The binder covers a surface of a DUF5697 family protein from Clostridium tyrobutyricum, where strands carrying aromatic and other nonpolar side chains are bordered by polar and charged residues.

Target sequence: MKEGEYMFYLNKKQLAIKQLVDDFSCITISQINNILDLKNDKKTMNLLDELVKKPEFSIKREGNLLLKSYINLKNIDVDMLKAVDALSVAYKMFTINWYMLSKFPFKITFSKDTKLFDIAVINEGMEKILVPAINLTNSEQIILVISNKNQIDKINISNKKYKFFITKVGV

Starting minibinder, 74 residues: ESLLERVLRRFAENYGAGLTAEELYDAFKAFIKRFYPDFFADGDESMEAFEKAFRKFLKRNPGFDLGFDDDDDD

Modelled complex:
């Protein structure tokens, strides 16, 4: 079903939620609420329930996750969830103009003011692969998503502005 | 380089693989309508700014698959 056809069946908030699930394939309810500035209340949960109950939208709920209905929990993209964690916090702290999916070594690009930010997820043990790849990019503003502070000493980014974001996703 | 041109360059890097210039144009227009819903409300002025940014992108990216890369269309 085309995106335009959903507009007759979904309100503005539900359409935005559908777009997030389409973009990220798997996203937490907390992340949705942060990005769309929704309250964790009964009205919001009713909107989610309406989305999930209609098979034509291909969305399912597994606990705190909304995901595309054909995705198995064993096959979710945990790295993308980690990247979305950073994006969702950015939405709470700042006005974010847009986001888009990005390519290796990044997961998400977003805009704040006139600046572009790239989010990279660096899992423990992957520093020797991802750090050289990041250093070869033209990115100027980088958010480095890590799970543990001890990774900081293993990450040497040269000639680029960067900040660390510590995620609890997948911990 | 304007902000619109920077956004288009990044959009093309991330989404442009396998697209013709016409497909990229349509996809980027949809992206702008999604995140900047009032961008095209000015009509001709906004469309001209959008078209100008896209033409400059195609000139700066000569290896990109072409549908509208013709300087005579300026």
């Amino acid at each position: 079903m085309k995106e335009g056809e959903y507009m007759f069946y979904l309100n503005k908030k539900q359409l935005a939620i559908k777009q997030l699930v389409d973009d990220f394939s798997c996203i937490t309810i907390s992340q949705i609420n942060n990005i769309l500035d929704l309250k964790n209340d009964k009205k919001t949960m009713n909107l989610l329930d309406e989305l999930v109950k209609k098979p034509e939208f291909s969305i399912k709920r597994e606990g705190n996750l909304l995901l595309k209905s054909y995705i198995n929990l064993k096959n979710i993209d945990v790295d993308m969830l980690k990247a979305v964690d950073a994006l969702s916090v950015a939405y709470k702290m700042f006005t974010i103009n847009w986001y888009m999916l990005s390519k290796f070594p990044f997961k998400i690009t977003f805009s704040k003011d006139t600046k572009l930010f790239d989010i990279a997820v660096i899992n423990e043990g992957m520093e020797k692969i991802l750090v050289p790849a990041i250093n070869l990019t033209n990115s100027e503003q980088i958010i480095l998503v890590i799970s543990n502070k001890n990774q900081i000493d293993k990450i040497n980014i040269s000639n680029k502005k960067y900040k660390f974001f510590i995620t609890k996703v997948g911990v | 380089e304007s902000l619109l041109e920077r956004v288009l360059r990044r959009f093309a890097e991330n989404y442009g693989a396998g697209l013709t210039a016409e497909e990229l144009y349509d996809a980027f227009k949809a992206f702008i309508k999604r995140f900047y819903p009032d961008f095209f409300a000015d009509g001709d002025e906004s469309m001209e700014a959008f078209e100008k940014a896209f033409r400059k992108f195609l000139k700066r990216n000569p290896g990109f698959d072409l549908g509208f890369d013709d300087d005579d269309d300026d």

The structures are modeled, so read every effect on binding as a prediction rather than a measurement. At the start, the binder's first helix lies along the target's strands, while its second helix meets target Trp98, Tyr99 and Met100 and reaches Gln19 and Asp23. Every substitution is in the binder, and each mutant is built on the running best, which changes only when a mutant improves on it.

After Leu3Gly, Glu13Arg and Phe31Pro, the binder is predicted to bind far more loosely, and it has no reliable placement on the target. Phe31 normally rests on target Trp98 and Met100. Proline removes that ring, and both proline and glycine tend to destabilize helices, though their effects are not separated here.

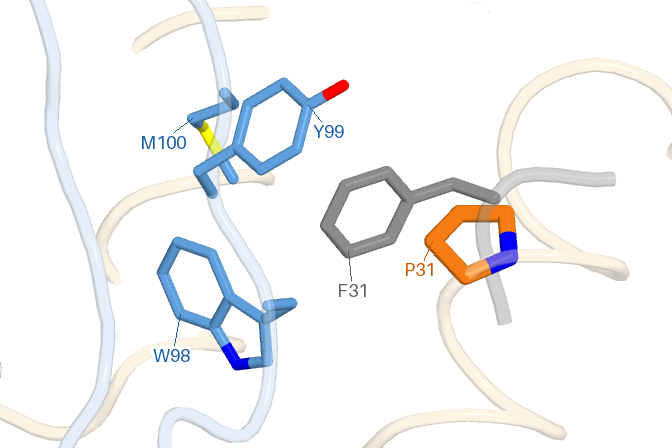
Phe31Pro overlaid on the earlier pose near target Trp98, Tyr99 and Met100, with the old side chain gray, the new one orange and target residues blue. These views use one predicted model apiece and draw its polar contacts as dashes; a bond that most other predictions lack is treated as absent in the text.

Ala17Glu against the running best is a predicted tie. This loop position gains a salt bridge to target Lys103, and binder Arg10 picks up contact with target Met100. The cost of drawing charges out of water may offset the new attraction.

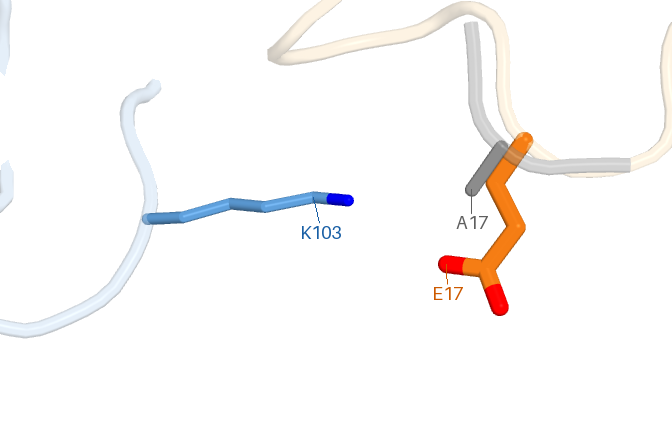
Ala17Glu with target Lys103.

Predicted affinity with Leu3Met, Glu13Met and Tyr15Asn is severely compromised, and the binding arrangement becomes uncertain. Tyr15 lies against target Met100 and Leu101 and hydrogen-bonds to the Leu101 backbone. Asparagine is probably too short to do the same, although the other substitutions may contribute.

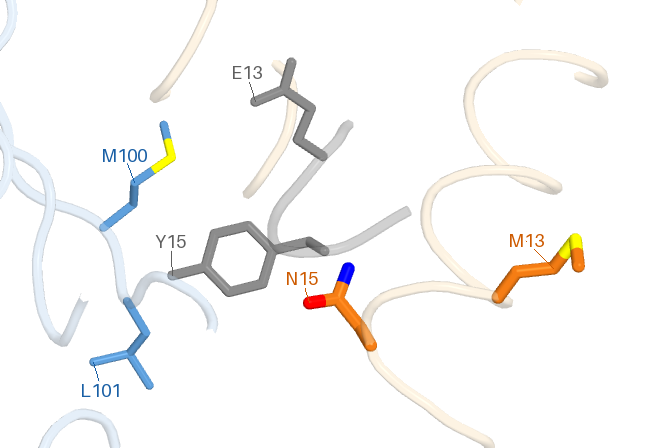
Tyr15Asn and Glu13Met overlaid on the earlier pose, with target Met100 and Leu101.

Tyr15Gln, Tyr36Asp and Gly67His leave a much weaker predicted binder. Position 15 lets go of target Met100 and Leu101, position 36 leaves target Trp98, and position 67 stays out of contact. Binder Asn14 also loses its packing on target Leu101 and its hydrogen bond to Ser102, suggesting that the disruption spreads.

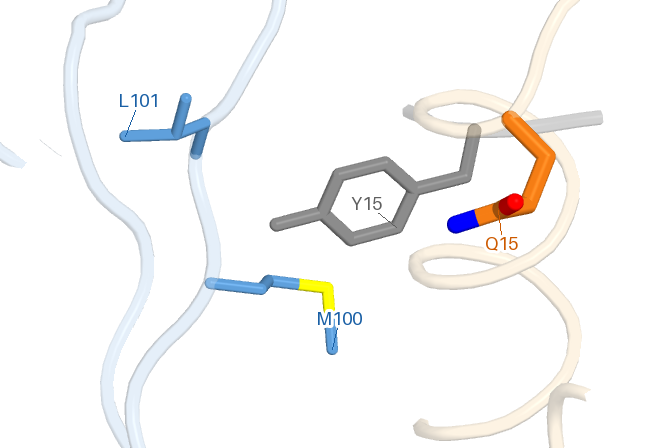
Tyr15Gln with target Met100 and Leu101.

After Arg10Asn alone, binding is expected to be far looser, with no dependable model of the complex. Arginine lays its long side chain against target Leu116 and pairs its charge with Asp118. Short, neutral asparagine cannot form that salt bridge and probably loses the packing too.

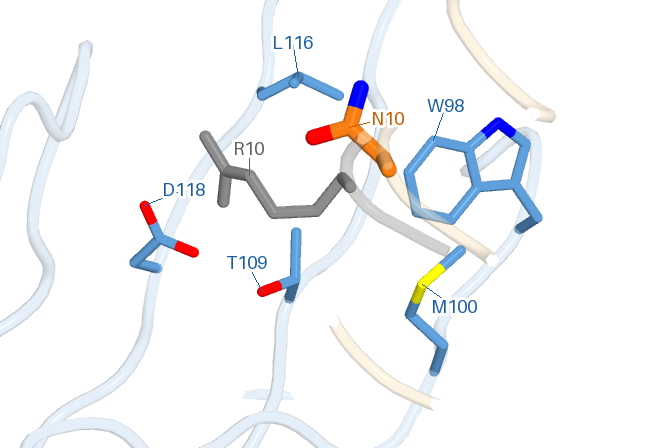
Arg10Asn with target Met100, Leu116 and Asp118.

Between Val7Ala and the running best, the predicted advantage goes to the mutant. Both side chains touch target Trp98 from the first helix, so the contacts do not explain the gain, though alanine's greater preference for helices might. Ala7 is carried forward.

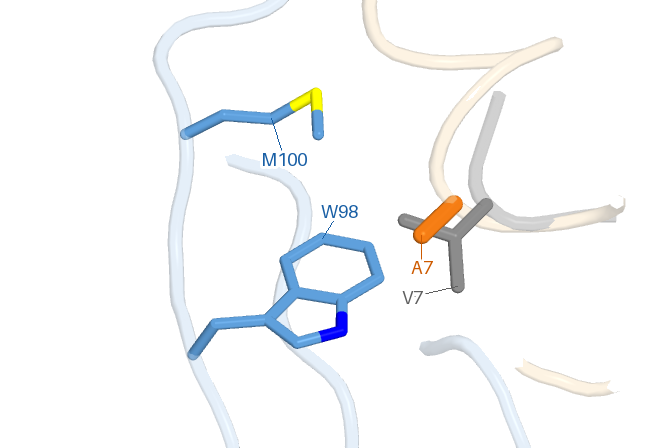
Val7Ala with target Trp98 and Met100.

Modeled affinity with Leu3Thr, Arg6Asp and Tyr15Leu is heavily compromised, and the binder cannot be placed with confidence. Leu3 and Arg6 normally engage target Thr114, while leucine at 15 lacks the hydroxyl to bond with the target's Leu101 backbone. Both ends of the first helix may lose their hold.

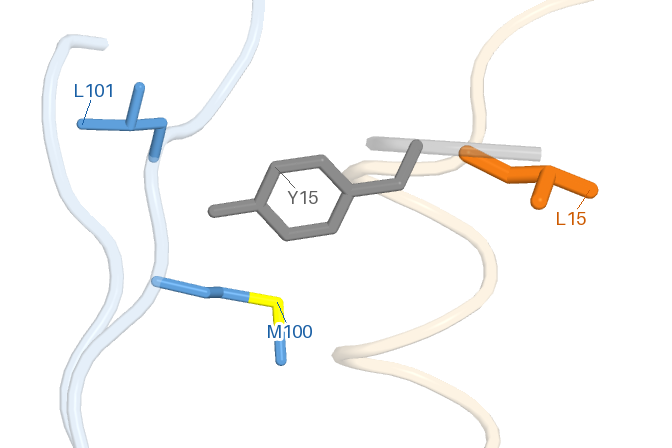
Tyr15Leu overlaid on the earlier pose, with target Met100 and Leu101.

Glu45Asp leaves the binder about equally good in prediction. This third-helix position keeps its negative charge and has no lasting contact with the target in either form.

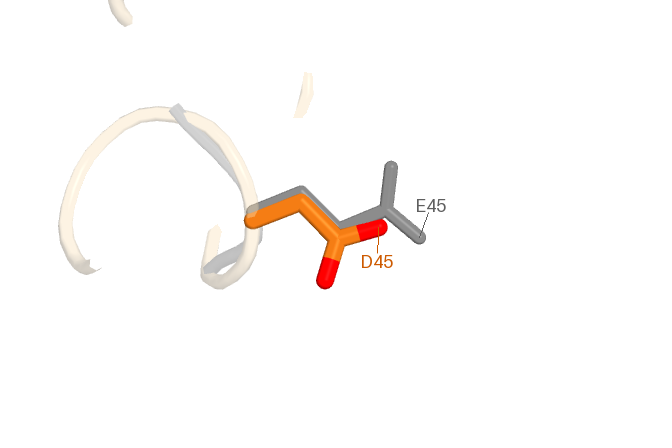
Glu45Asp, with no target residue close enough to draw.

After Ala17Glu, now alongside Ala7, the binder is expected to bind much as before. The salt bridge to target Lys103 forms again without a clear benefit, so the substitution is not kept.

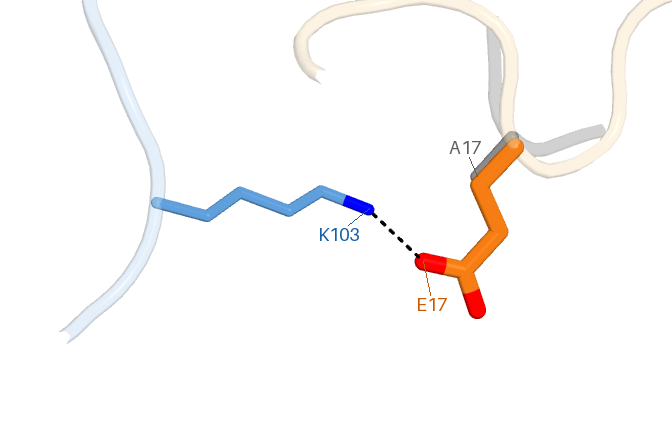
Ala17Glu beside target Lys103.

Tyr15Gln, Ala17Glu and Glu22Gln together concede the predicted advantage to the running best. Gln15 loses the tyrosine's contacts with target Met100 and Leu101, and neither Glu17 nor Gln22 engages the target steadily. The missing ring is the likeliest cause, though it is not tested alone.

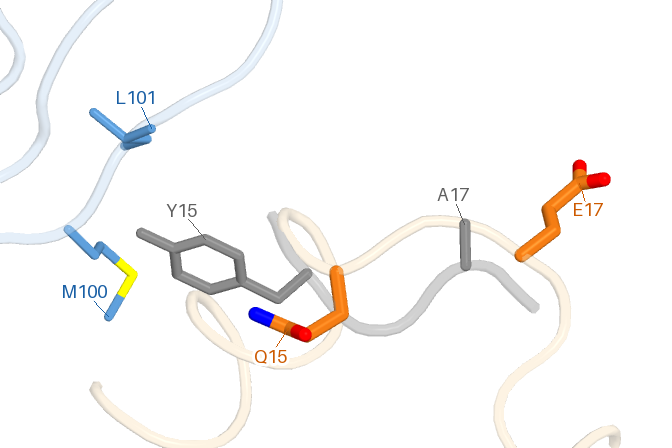
Tyr15Gln and Ala17Glu with target Met100 and Leu101.

Predicted affinity with Phe31Tyr is badly compromised. The ring still sits on target Trp98 and Met100 and even gains a hydrogen bond to the Tyr99 backbone, but binder Leu3 comes off target Thr114. Fitting a hydroxyl into this nonpolar contact may shift the binder, or cost more in lost hydration than the bond repays.

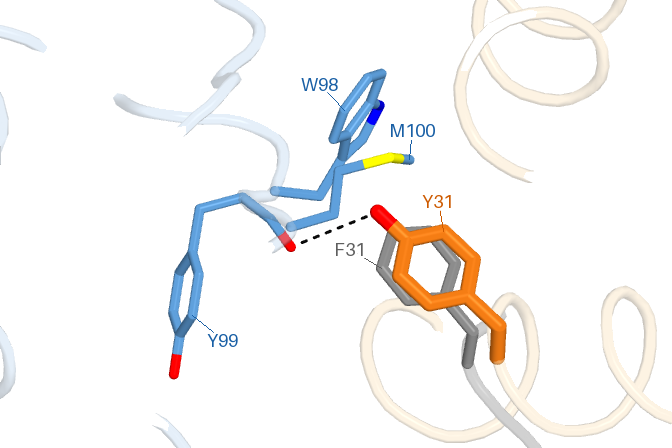
Phe31Tyr with target Trp98, Tyr99 and Met100.

Leu3Val, Phe11Ala and Glu13Ile are expected to leave a far weaker binder, with no well-defined bound position. Alanine removes the ring that covers target Met100, while valine and isoleucine branch close to the backbone and suit helices less well. Either effect could matter.

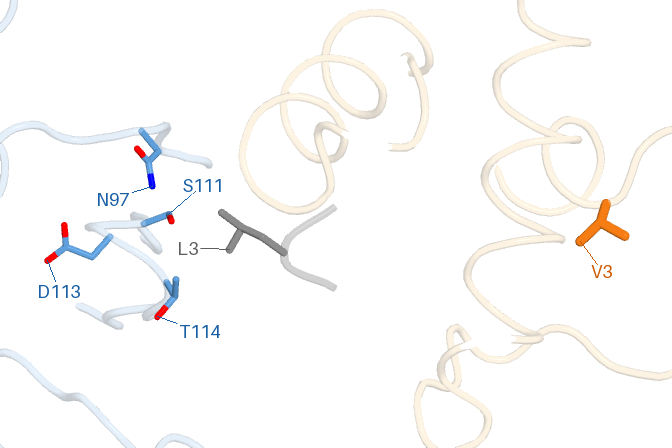
Leu3Val overlaid on the earlier pose, with target Asn97, Ser111, Asp113 and Thr114.

After Phe11Trp, Glu13Asp and Tyr15Met, the binder is predicted to bind much more loosely. Trp11 still meets target Met100, and Asp13 gains a salt bridge to target Lys103. However, Met15 keeps only its packing on target Leu101, and both it and binder Asn14 lose their hydrogen bonds to that residue's backbone. The added charge pair apparently cannot compensate.

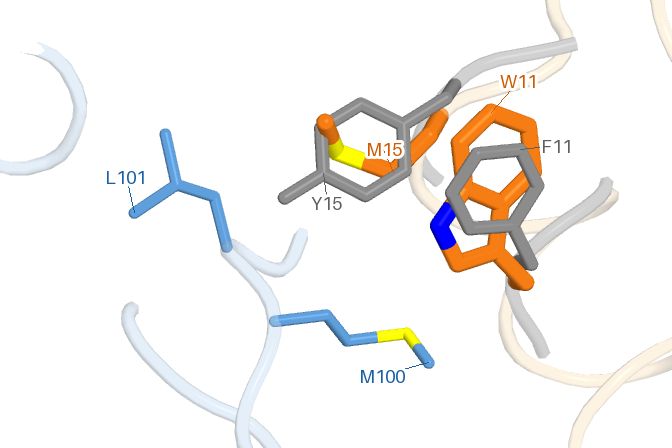
Tyr15Met and Phe11Trp with target Met100 and Leu101.

Leu3Tyr, Tyr36Asp and Ala49Glu take the predicted advantage over the running best, and all are carried forward. Where leucine touches only target Thr114, Tyr3 also packs against Ser111 and Leu116 and hydrogen-bonds to Asn97, Trp98 and Ser111. Binder Asp36 gives up target Trp98, and Glu49 remains out of contact. A ring with a polar tip plausibly suits this mixed patch, but the gain belongs to the set.

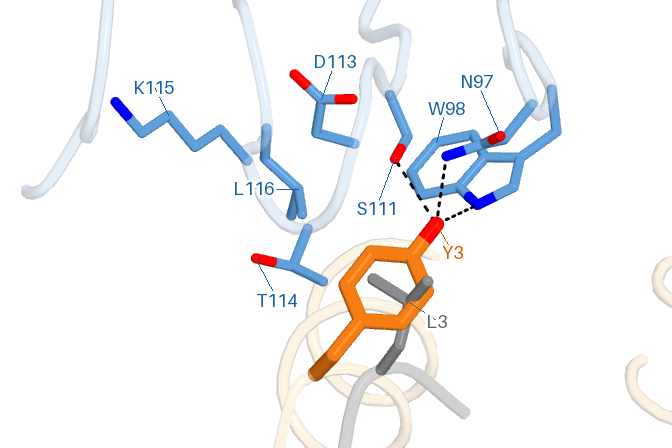
Leu3Tyr with target Asn97, Trp98, Ser111, Thr114 and Leu116.

Computed affinity with Glu13Val, Phe31Tyr and Phe35Ile is severely compromised, and no convincing complex emerges. In the running best, Glu13 makes a backbone hydrogen bond with target Lys103, and both phenylalanines press on target Trp98 and Tyr99. Phe31Tyr is already unfavorable alone, and losing the ring at 35 may add to the damage.

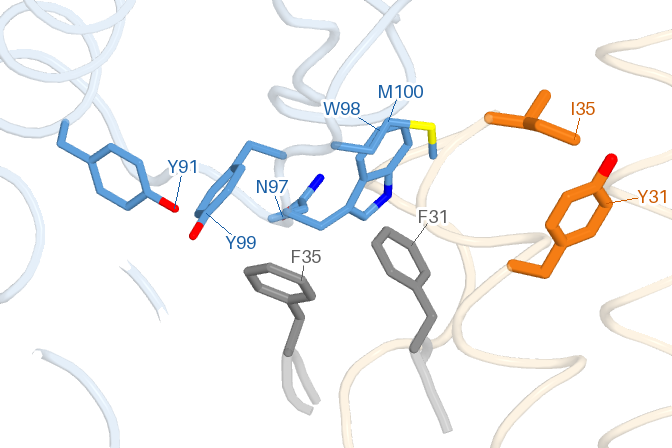
Phe31Tyr and Phe35Ile overlaid on the earlier pose, with target Trp98, Tyr99 and Met100.

Arg10Lys, Asn14Phe and Arg34Asn leave a binder predicted to be much weaker. Lys10 keeps the salt bridge to target Asp118 but trades Met100 and Leu116 for Thr109. Phe14 still touches the target but loses asparagine's hydrogen bonds to its backbone. Asn34 drops target Gln19, Asp23 and Tyr99, and binder Tyr15 stops packing against target Leu101. Nonpolar bulk seems a poor replacement for these polar links.

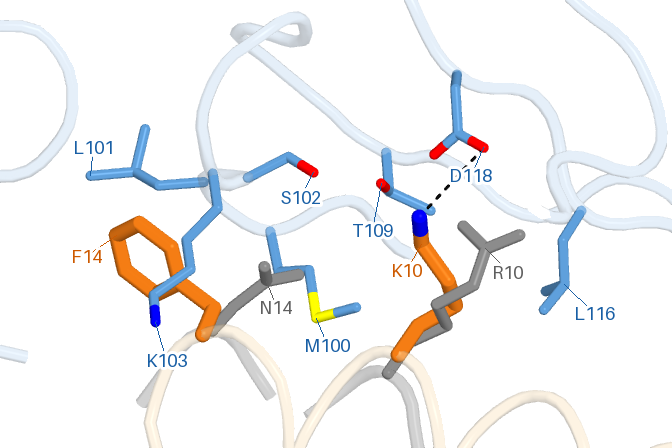
Arg10Lys and Asn14Phe with target Met100, Leu101, Thr109, Leu116 and Asp118.

After Ala7Thr, Ala17Glu and Phe68Glu, the binder is predicted to bind more tightly, and this mutant becomes the running best. Thr7 stays against target Trp98, Glu17 pairs with target Lys103, and loop position 68 has no stable target contact before or after. Since Ala17Glu alone makes little difference in earlier backgrounds, the contacts do not settle where the gain arises.

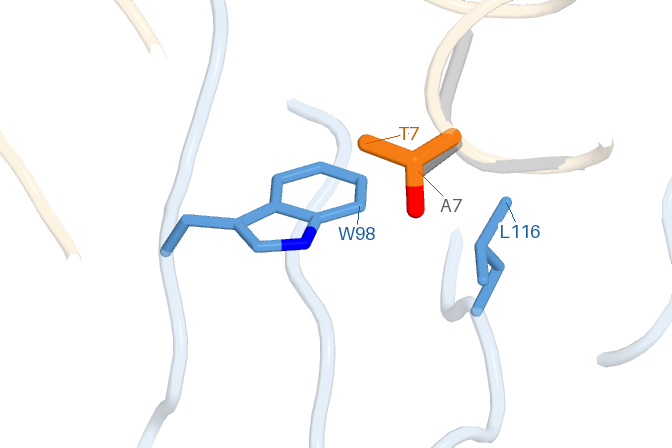
Ala7Thr with target Trp98 and Leu116.

Tyr3Leu against the running best is roughly a tie in predicted binding, so Tyr3 stays. Leucine keeps only the contact with target Thr114, while binder Thr7 gains a hydrogen bond to target Trp98. That bond may compensate, or the tyrosine's network may be worth less than it appears.

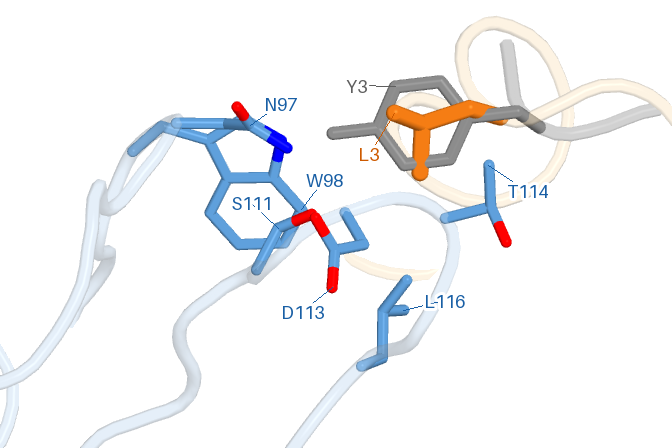
Tyr3Leu with target Asn97, Trp98, Ser111, Thr114 and Leu116.

The best design overall differs from the start by Leu3Tyr, Val7Thr, Ala17Glu, Tyr36Asp, Ala49Glu and Phe68Glu. It is predicted to bind far better, with a confidently modeled interface.

Final sequence: ESYLERTLRRFAENYGEGLTAEELYDAFKAFIKRFDPDFFADGDESMEEFEKAFRKFLKRNPGFDLGEDDDDDD

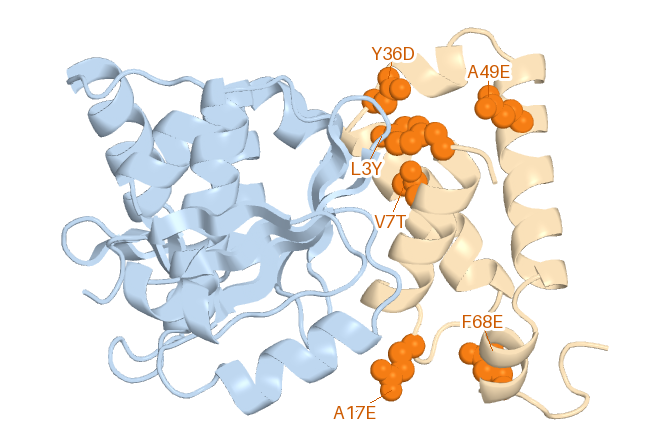
The final complex, with the target pale blue, the binder pale orange and side chains that differ from the start as orange spheres.

The predictions favor aromatic cover over target Trp98 through Leu101, supplied by binder Phe11, Tyr15, Phe31 and Phe35. Polar links surround it: binder Arg10 reaches across target Leu116 to Asp118, binder Arg34 pairs with target Asp23, and binder Asn14 and Tyr15 bond to the target's Leu101 backbone. Single substitutions support a long, positive side chain at 10 and a ring without a hydroxyl at 31. The case for the others rests on combined changes, although every mutant lacking Tyr15 fares worse.

Elsewhere on the binder, the predictions favor a small residue such as alanine or threonine at 7, accept tyrosine or leucine at 3, and tolerate acidic residues at 17, 36, 49 and 68. They argue against shortening the interface arginines, stripping the central rings or putting helix-breaking residues in the contact helices. An extra salt bridge to target Lys103 or hydrogen bond to target Tyr99 is not enough by itself to improve predicted binding.